The target is a putative pterin-4-alpha-carbinolamine dehydratase from Streptomyces.

Target sequence: MVATRLDESQIEQRMSGADMADWHRTGDVLRRSIEVYDFSTAVNVVHDIVYHVKTLDRHPEVHIRGNQVSFVIRSDGGLTDTDLELAHRIERAAGSHVRGYA

Starting binder: MEPLVRIESDDLSVELRADPEEYRVELVIRTPNDEWIFIIEGDDDEVSLEDMERFLRRLADELIEYLEERRRRRR

Co-folded model of the target and the binder:
Amino acid sequence: MVATRLDESQIEQRMSGADMADWHRTGDVLRRSIEVYDFSTAVNVVHDIVYHVKTLDRHPEVHIRGNQVSFVIRSDGGLTDTDLELAHRIERAAGSHVRGYA
Amino acid sequence: MEPLVRIESDDLSVELRADPEEYRVELVIRTPNDEWIFIIEGDDDEVSLEDMERFLRRLADELIEYLEERRRRRR
């Protein structure tokens, strides 16, 4: 199935929730960086995301630097509903591991 | 950057690379339609290069299995 491209108001609506507050958009790119307890936690977060990558058939770029994990979702031709769903699922999987976050 | 592991099949290219000077390990998986990039950077008093490499090898094994299954579904 071809993912549905979103217009600006749809993107803004999808990103307006509190669970998306730490995601940043620049054009057709979504970014999230988190700090977790240690490298083992960073690894576990990335591994937990694999289920969602398989389910959506959509993957982020991933960069682990020590206890920091960065996710980048790039979409040539415009962000789609699948891109935003991936971001939301990453936030759900990673949110409980963020160091210092309530 | 020197390749540690390189695996190629018909439609799948997997490279695991390490750069000891930058204390960095990369996994790149290429298919005809996409490119998967995983980068780990650290320093040697927190995480060994071997541990970073080991994680990316496990990740690669899991993703290769997924990508091969995905390819069969798309045919």

Every structure and outcome here comes from prediction, not measurement.

## Candidate 1

Is aspartate 34 to glutamate an upgrade? Yes, a predicted upgrade, and this candidate becomes the parent. Position 34 lies on the binder's fourth strand, which pairs with a strand of the target. Both side chains rest against the target's His59, so the contacts do not explain the gain, though glutamate's extra length may allow a better fit.

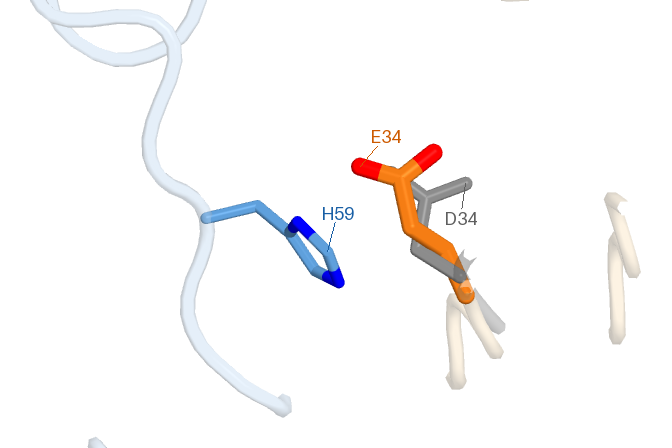
Aspartate 34 to glutamate beside the target's His59, with the old side chain gray, the new one orange and target residues blue. In every panel, a dashed line is a polar contact in that particular model; the discussion ignores those that don't recur across predictions.

## Candidate 2

What do isoleucine 40 to valine and tyrosine 66 to phenylalanine do to affinity? They raise predicted affinity, and both are carried forward. On the pairing strand, the smaller Val40 still meets the target's Phe39 and Ile64. On the binder's helix, Phe66 stays against the target's Lys54 but lacks the hydroxyl that hydrogen-bonds to Asp57.

Elsewhere, binder Ile37 reaches target Glu61 and binder Phe55 reaches target Ile64, while binder Glu62 loses its hydrogen bond to target His47. Better packing may outweigh the lost bonds, but neither mutation can be credited alone.

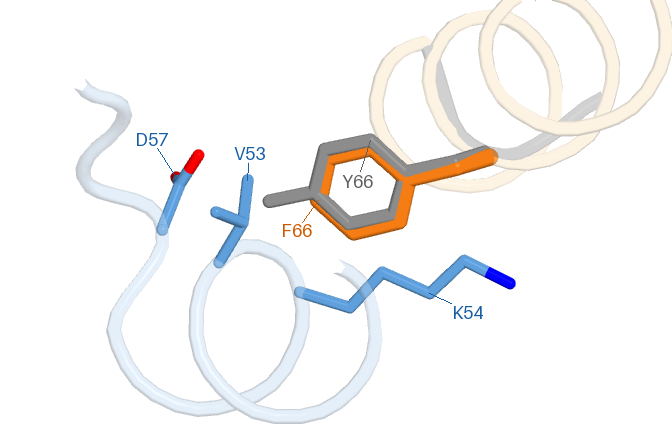
Tyrosine 66 to phenylalanine, with the target's Val53, Lys54 and Asp57.

## Candidate 3

After glutamate 35 to lysine and glutamate 41 to arginine, how well does this binder bind? Less well than the parent, by prediction, so neither is kept. Both strand positions retain their backbone hydrogen bonds. However, Arg41 gives up glutamate's hydrogen bond to the target's His63 and its salt bridge with Arg65. Placing a positive charge beside that arginine is a plausible cost, although Lys35 may contribute.

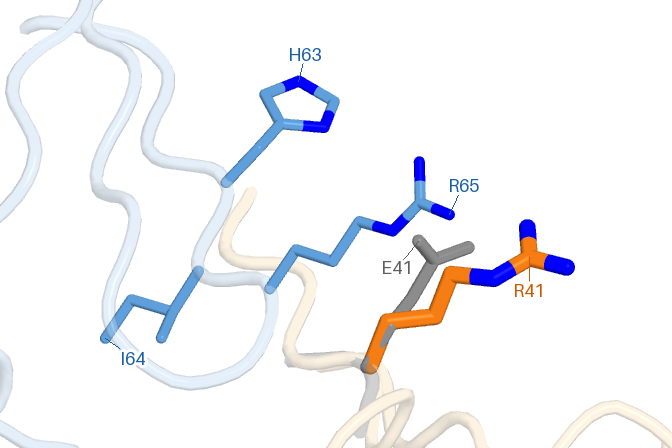
Glutamate 41 to arginine, with the target's His63, Ile64 and Arg65.

## Candidate 4

Is glutamate 35 to glycine with phenylalanine 38 to leucine an upgrade? No, a large predicted downgrade, and the parent stays. In the parent's pairing strand, Glu35 makes a backbone hydrogen bond to the target's His59, and Phe38 lies against the target's Val62. The candidate cannot be placed reliably on the target. Flexible glycine may loosen the strand while leucine fills less space, but the effects cannot be separated.

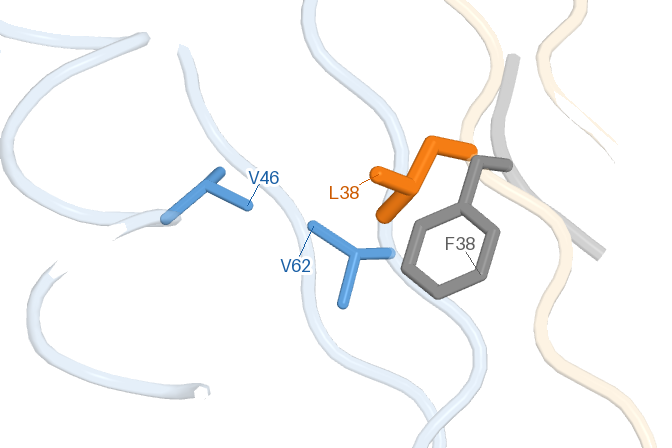
Phenylalanine 38 to leucine, with the target's Val46 and Val62.

## Candidate 5

What do glycine 42 to leucine and phenylalanine 55 to asparagine do to affinity? They lower predicted affinity sharply, and both are dropped. The parent's Gly42 sits in a loop without lasting target contact, whereas its helical Phe55 nestles among the target's Val43, Val46, His47 and Ile64. No trustworthy complex emerges for this candidate. Small, polar asparagine probably suits that largely hydrophobic patch poorly, and leucine could also strain the loop.

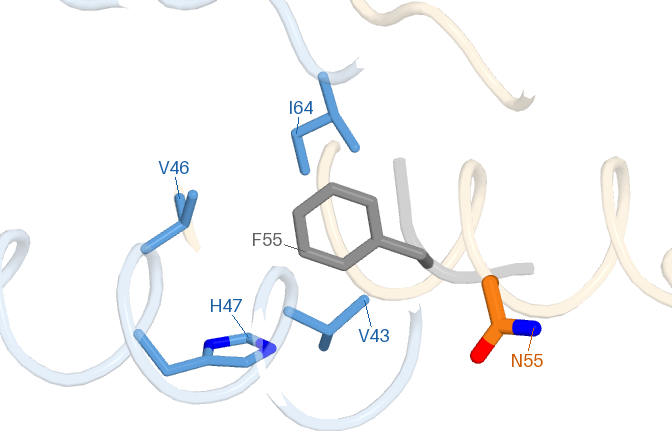
Phenylalanine 55 to asparagine, overlaid on the parent's pose, with the target's Val43, Val46, His47 and Ile64.

## Candidate 6

After arginine 70 to leucine, how well does this binder bind? It is predicted to bind far less well, so the parent stands. From the helix, Arg70 forms a salt bridge with the target's Asp57; uncharged leucine finds no stable partner. Other contacts shift too: binder Glu35 loses its backbone bond to target His59, and binder Glu62 trades packing against target Val50 and Lys54 for His47. This single mutation suggests that the salt bridge helps position the helix.

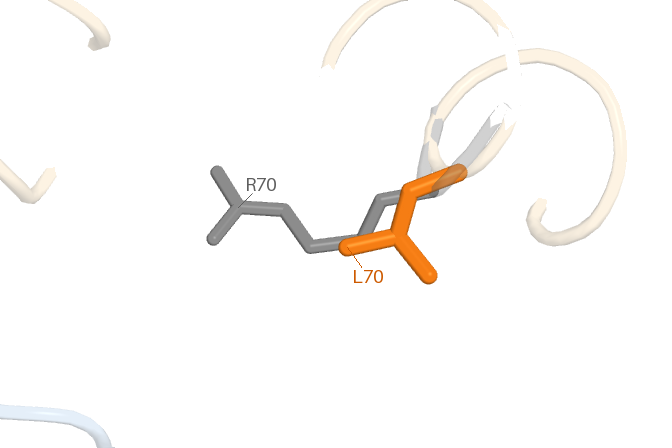
Arginine 70 to leucine, with the parent overlaid on the new pose and no target residue near enough to draw.

## Candidate 7

Is phenylalanine 38 to leucine with phenylalanine 55 to tryptophan an upgrade? No, it is computed to be a large downgrade, and is set aside. Leu38 preserves the strand's contact with the target's Val62. On the helix, Trp55 keeps the target's Val43 but loses Val46, His47 and Ile64. Binder Glu46 gains contacts with target Phe39, evidently without compensating. The larger ring may fit poorly, though Leu38, shared with candidate 4, could also be responsible.

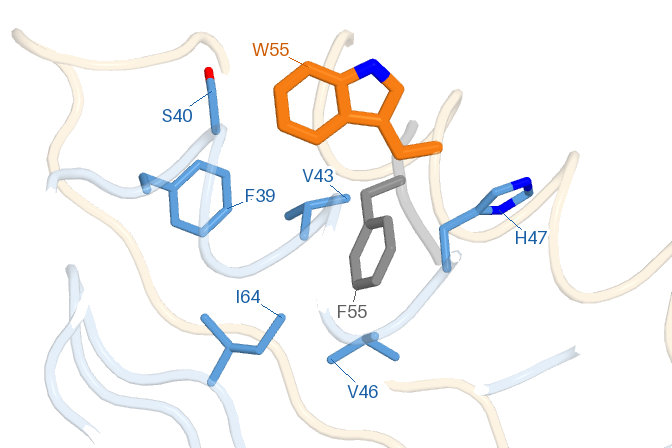
Phenylalanine 55 to tryptophan, with target residues including Val43, Val46, His47 and Ile64.

## Candidate 8

What do methionine 52 to glutamate and leucine 59 to tyrosine do to affinity? They greatly reduce expected affinity, and the parent is unchanged. On the parent's helix, Met52 leans on the target's Phe39, while Leu59 only grazes the target's Val46 and Val50. The new binding arrangement is too uncertain to interpret. A charge beside an aromatic ring, a bulky tyrosine in limited space, or both could be at fault.

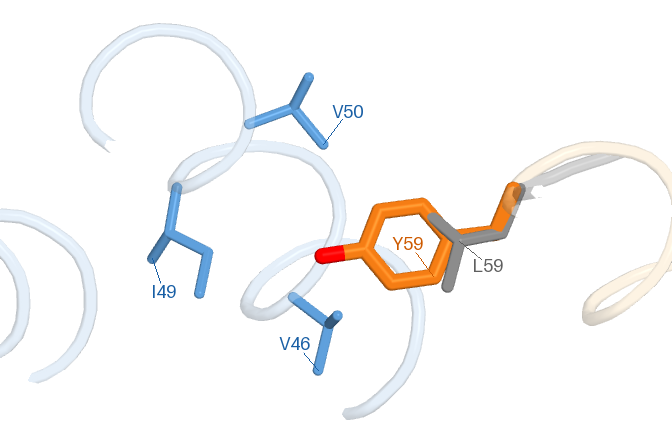
Leucine 59 to tyrosine, with the target's Val46, Ile49 and Val50.

## Candidate 9

After isoleucine 39 to glutamate and phenylalanine 66 to glutamate, how well does this binder bind? Modelled binding is weaker, so neither is kept. Binder Glu39 maintains the backbone bonds to target Val62 and Ile64 and adds a hydrogen bond to His63. Binder Glu66 still touches target Lys54, but nearby Glu62 on the same helix stops packing against target Val50 and Lys54. Losing the aromatic ring may cost more than the new bond returns, although either mutation could be harmful.

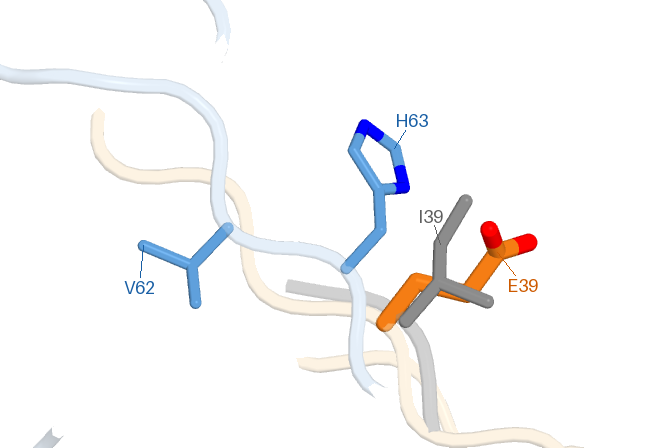
Isoleucine 39 to glutamate, with the target's Val62 and His63.

## Candidate 10

Is glutamate 41 to arginine with phenylalanine 66 to histidine an upgrade? No, the prediction is a steep downgrade, and the parent remains. As in candidate 3, Arg41 forfeits the hydrogen bond to the target's His63 and the salt bridge with Arg65. His66 still meets the target's Lys54, but its more polar ring may suit lysine's hydrocarbon stem less well. Neither effect is isolated.

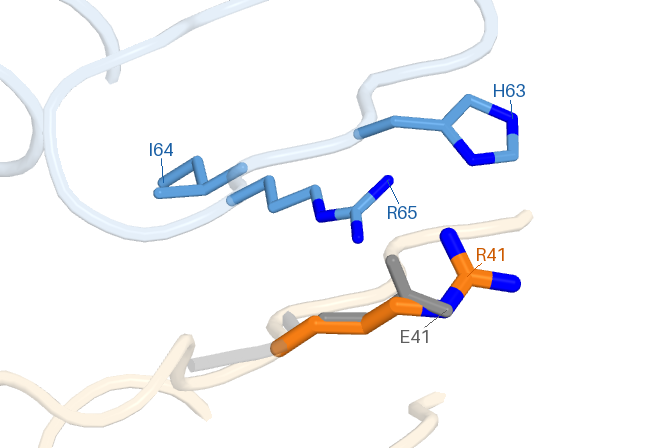
Glutamate 41 to arginine, beside the target's His63, Ile64 and Arg65.

## Candidate 11

What do arginine 6 to glutamate and aspartate 43 to valine do to affinity? They raise computed affinity, making this the new parent. Position 6, on the binder's first strand, has no persistent target contact either way. In the loop after the pairing strand, Asp43 also has none, but valine settles against the target's Arg65 and Gly66. That added packing is the likelier explanation, though the charge reversal could help indirectly.

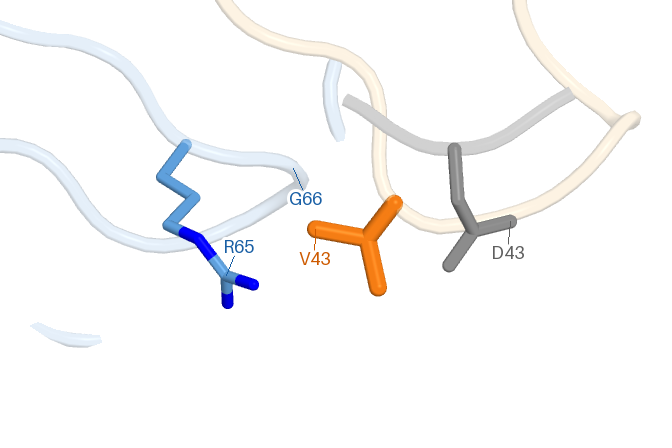
Aspartate 43 to valine, with the target's Arg65 and Gly66.

## Candidate 12

After isoleucine 39 to threonine, how well does this binder bind? It is expected to bind about as well as before, and the parent keeps isoleucine. Threonine retains the backbone bonds to the target's Val62 and Ile64 and the contact with His63. Both side chains are beta-branched and suit strands, which may explain the tolerance. Binder Glu41 loses its salt bridge with target Arg65 at no clear cost, suggesting that this bridge alone is not decisive.

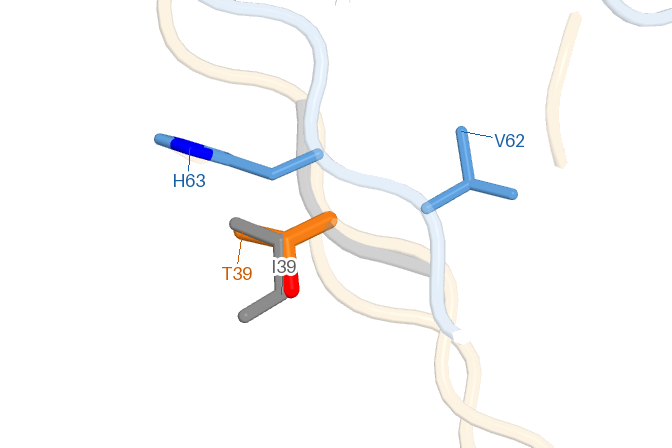
Isoleucine 39 to threonine, with the target's Val62 and His63.

## Candidate 13

Is glutamate 35 to alanine with arginine 58 to glutamate an upgrade? No, more of a predicted sidegrade, and it is not adopted. Ala35 keeps the backbone hydrogen bond to the target's His59. On the helix, Arg58 only brushes the target's His47 and Glu58 makes no regular contact, so there seems to be little to lose.

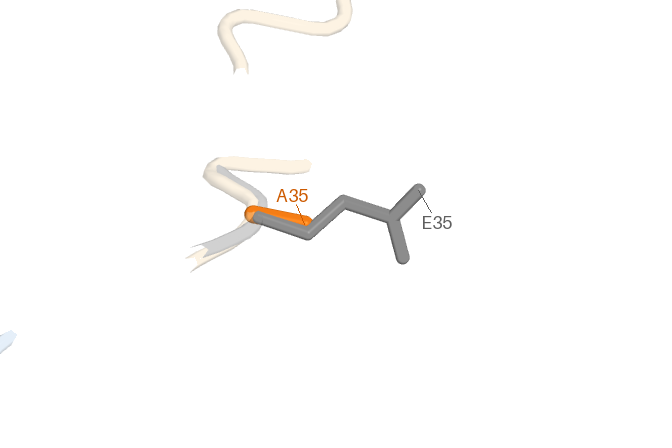
Glutamate 35 to alanine, with no target residue close enough to show.

## Candidate 14

What does glutamate 35 to alanine alone do to affinity? Nothing meaningful; predicted affinity holds steady, and the parent stays. The bond to the target's His59 again survives. Because it runs through the backbone, the glutamate side chain appears dispensable.

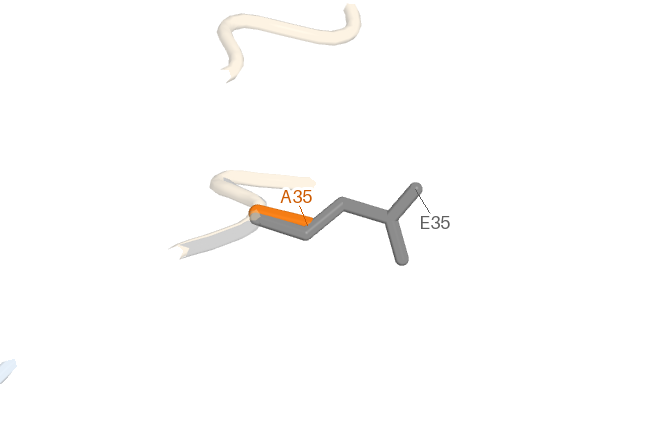
Glutamate 35 to alanine, with no target residue within drawing range.

## Candidate 15

After glutamate 34 to glycine, how well does this binder bind? Predicted binding weakens, so glutamate stays. Glu34 rests on the target's His59, despite lying near the like-charged Asp57. Glycine loses that contact, binder Glu35 loses its backbone bond to His59, and binder Trp36 replaces Glu62 in packing against target Val50 and Lys54. Trp36 also gains a hydrogen bond to His59. A side chain at 34 probably helps steady this end of the strand.

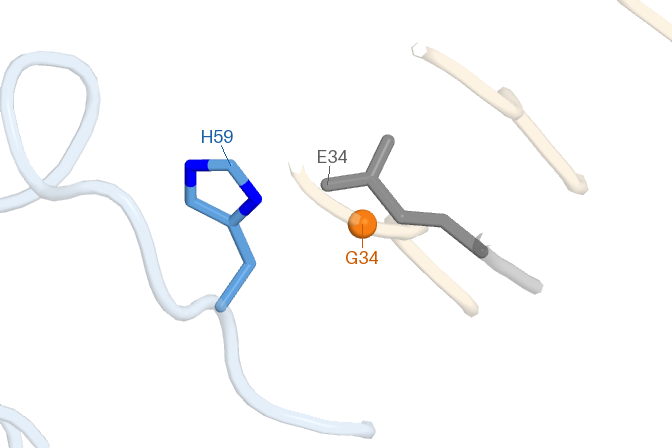
Glutamate 34 to glycine, with the target's His59.

## Candidate 16

Is leucine 12 to tyrosine an upgrade? No, a modelled downgrade, and it is not kept. Neither residue, on the binder's second strand, engages the target consistently. Yet binder Glu35 loses its bond to target His59, and packing against target Val50 and Lys54 again passes from binder Glu62 to Trp36. The bulkier ring may act indirectly, by disturbing the binder's own fold.

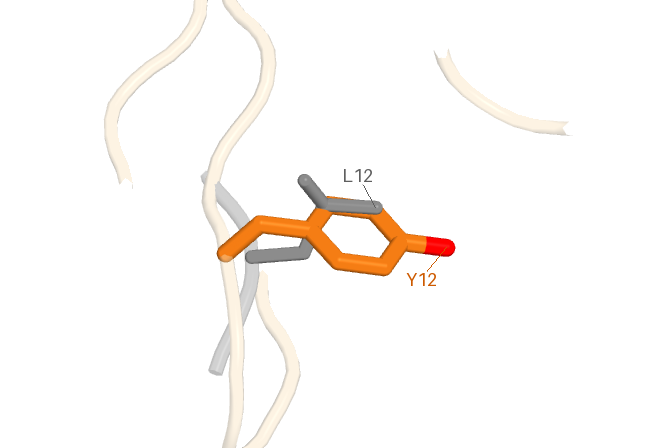
Leucine 12 to tyrosine, with the parent overlaid on the new pose and no target residue near enough to draw.

## What this target wants

The best design is candidate 11, predicted to be far better than the start, with a confidently modelled interface. It carries arginine 6 to glutamate, aspartate 34 to glutamate, isoleucine 40 to valine, aspartate 43 to valine and tyrosine 66 to phenylalanine.

Final binder: MEPLVEIESDDLSVELRADPEEYRVELVIRTPNEEWIFIVEGVDDEVSLEDMERFLRRLADELIEFLEERRRRRR

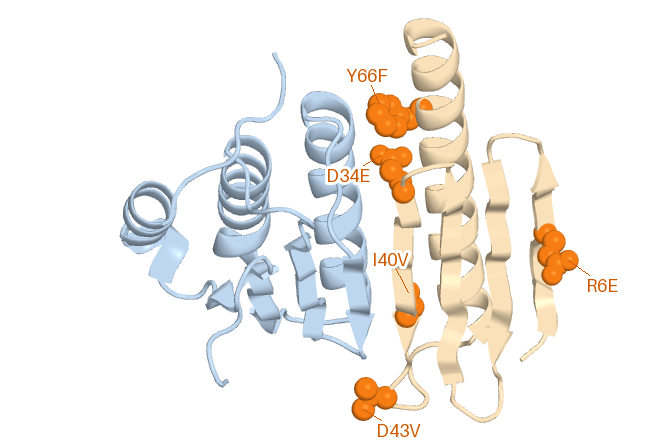
The final complex, with the target pale blue, the binder pale orange and side chains that differ from the start as orange spheres.

The predictions favor a binder strand whose backbone, at 37, 39 and 41, pairs with the target's Val62, Ile64 and Gly66. Along it they prefer glutamate at 34 against target His59 and, apparently, at 41 beside target His63 and Arg65. Position 35 tolerates alanine, and 39 tolerates threonine.

Around that strand, they favor hydrophobic cover: binder Trp36 on target Val53, Phe38 on target Val62, Val40, Val47 and Met52 on target Phe39, and Phe55 among target Val43, Val46 and Ile64. Valine at binder 43 and phenylalanine at 66 extend the packing, though each arrives with another mutation. Along the helix, Glu62 pairs with target Lys54, and Arg70 and Arg74 with target Asp57; the evidence is clearest for Arg70.

The predictions argue against leucine at 70, glycine at 34 and tyrosine at 12. With less certainty, because the mutations come in pairs, they also discourage positive charge at 41, polar replacements at 52 or 66, extra bulk at 59, and giving up phenylalanine at 38 or 55.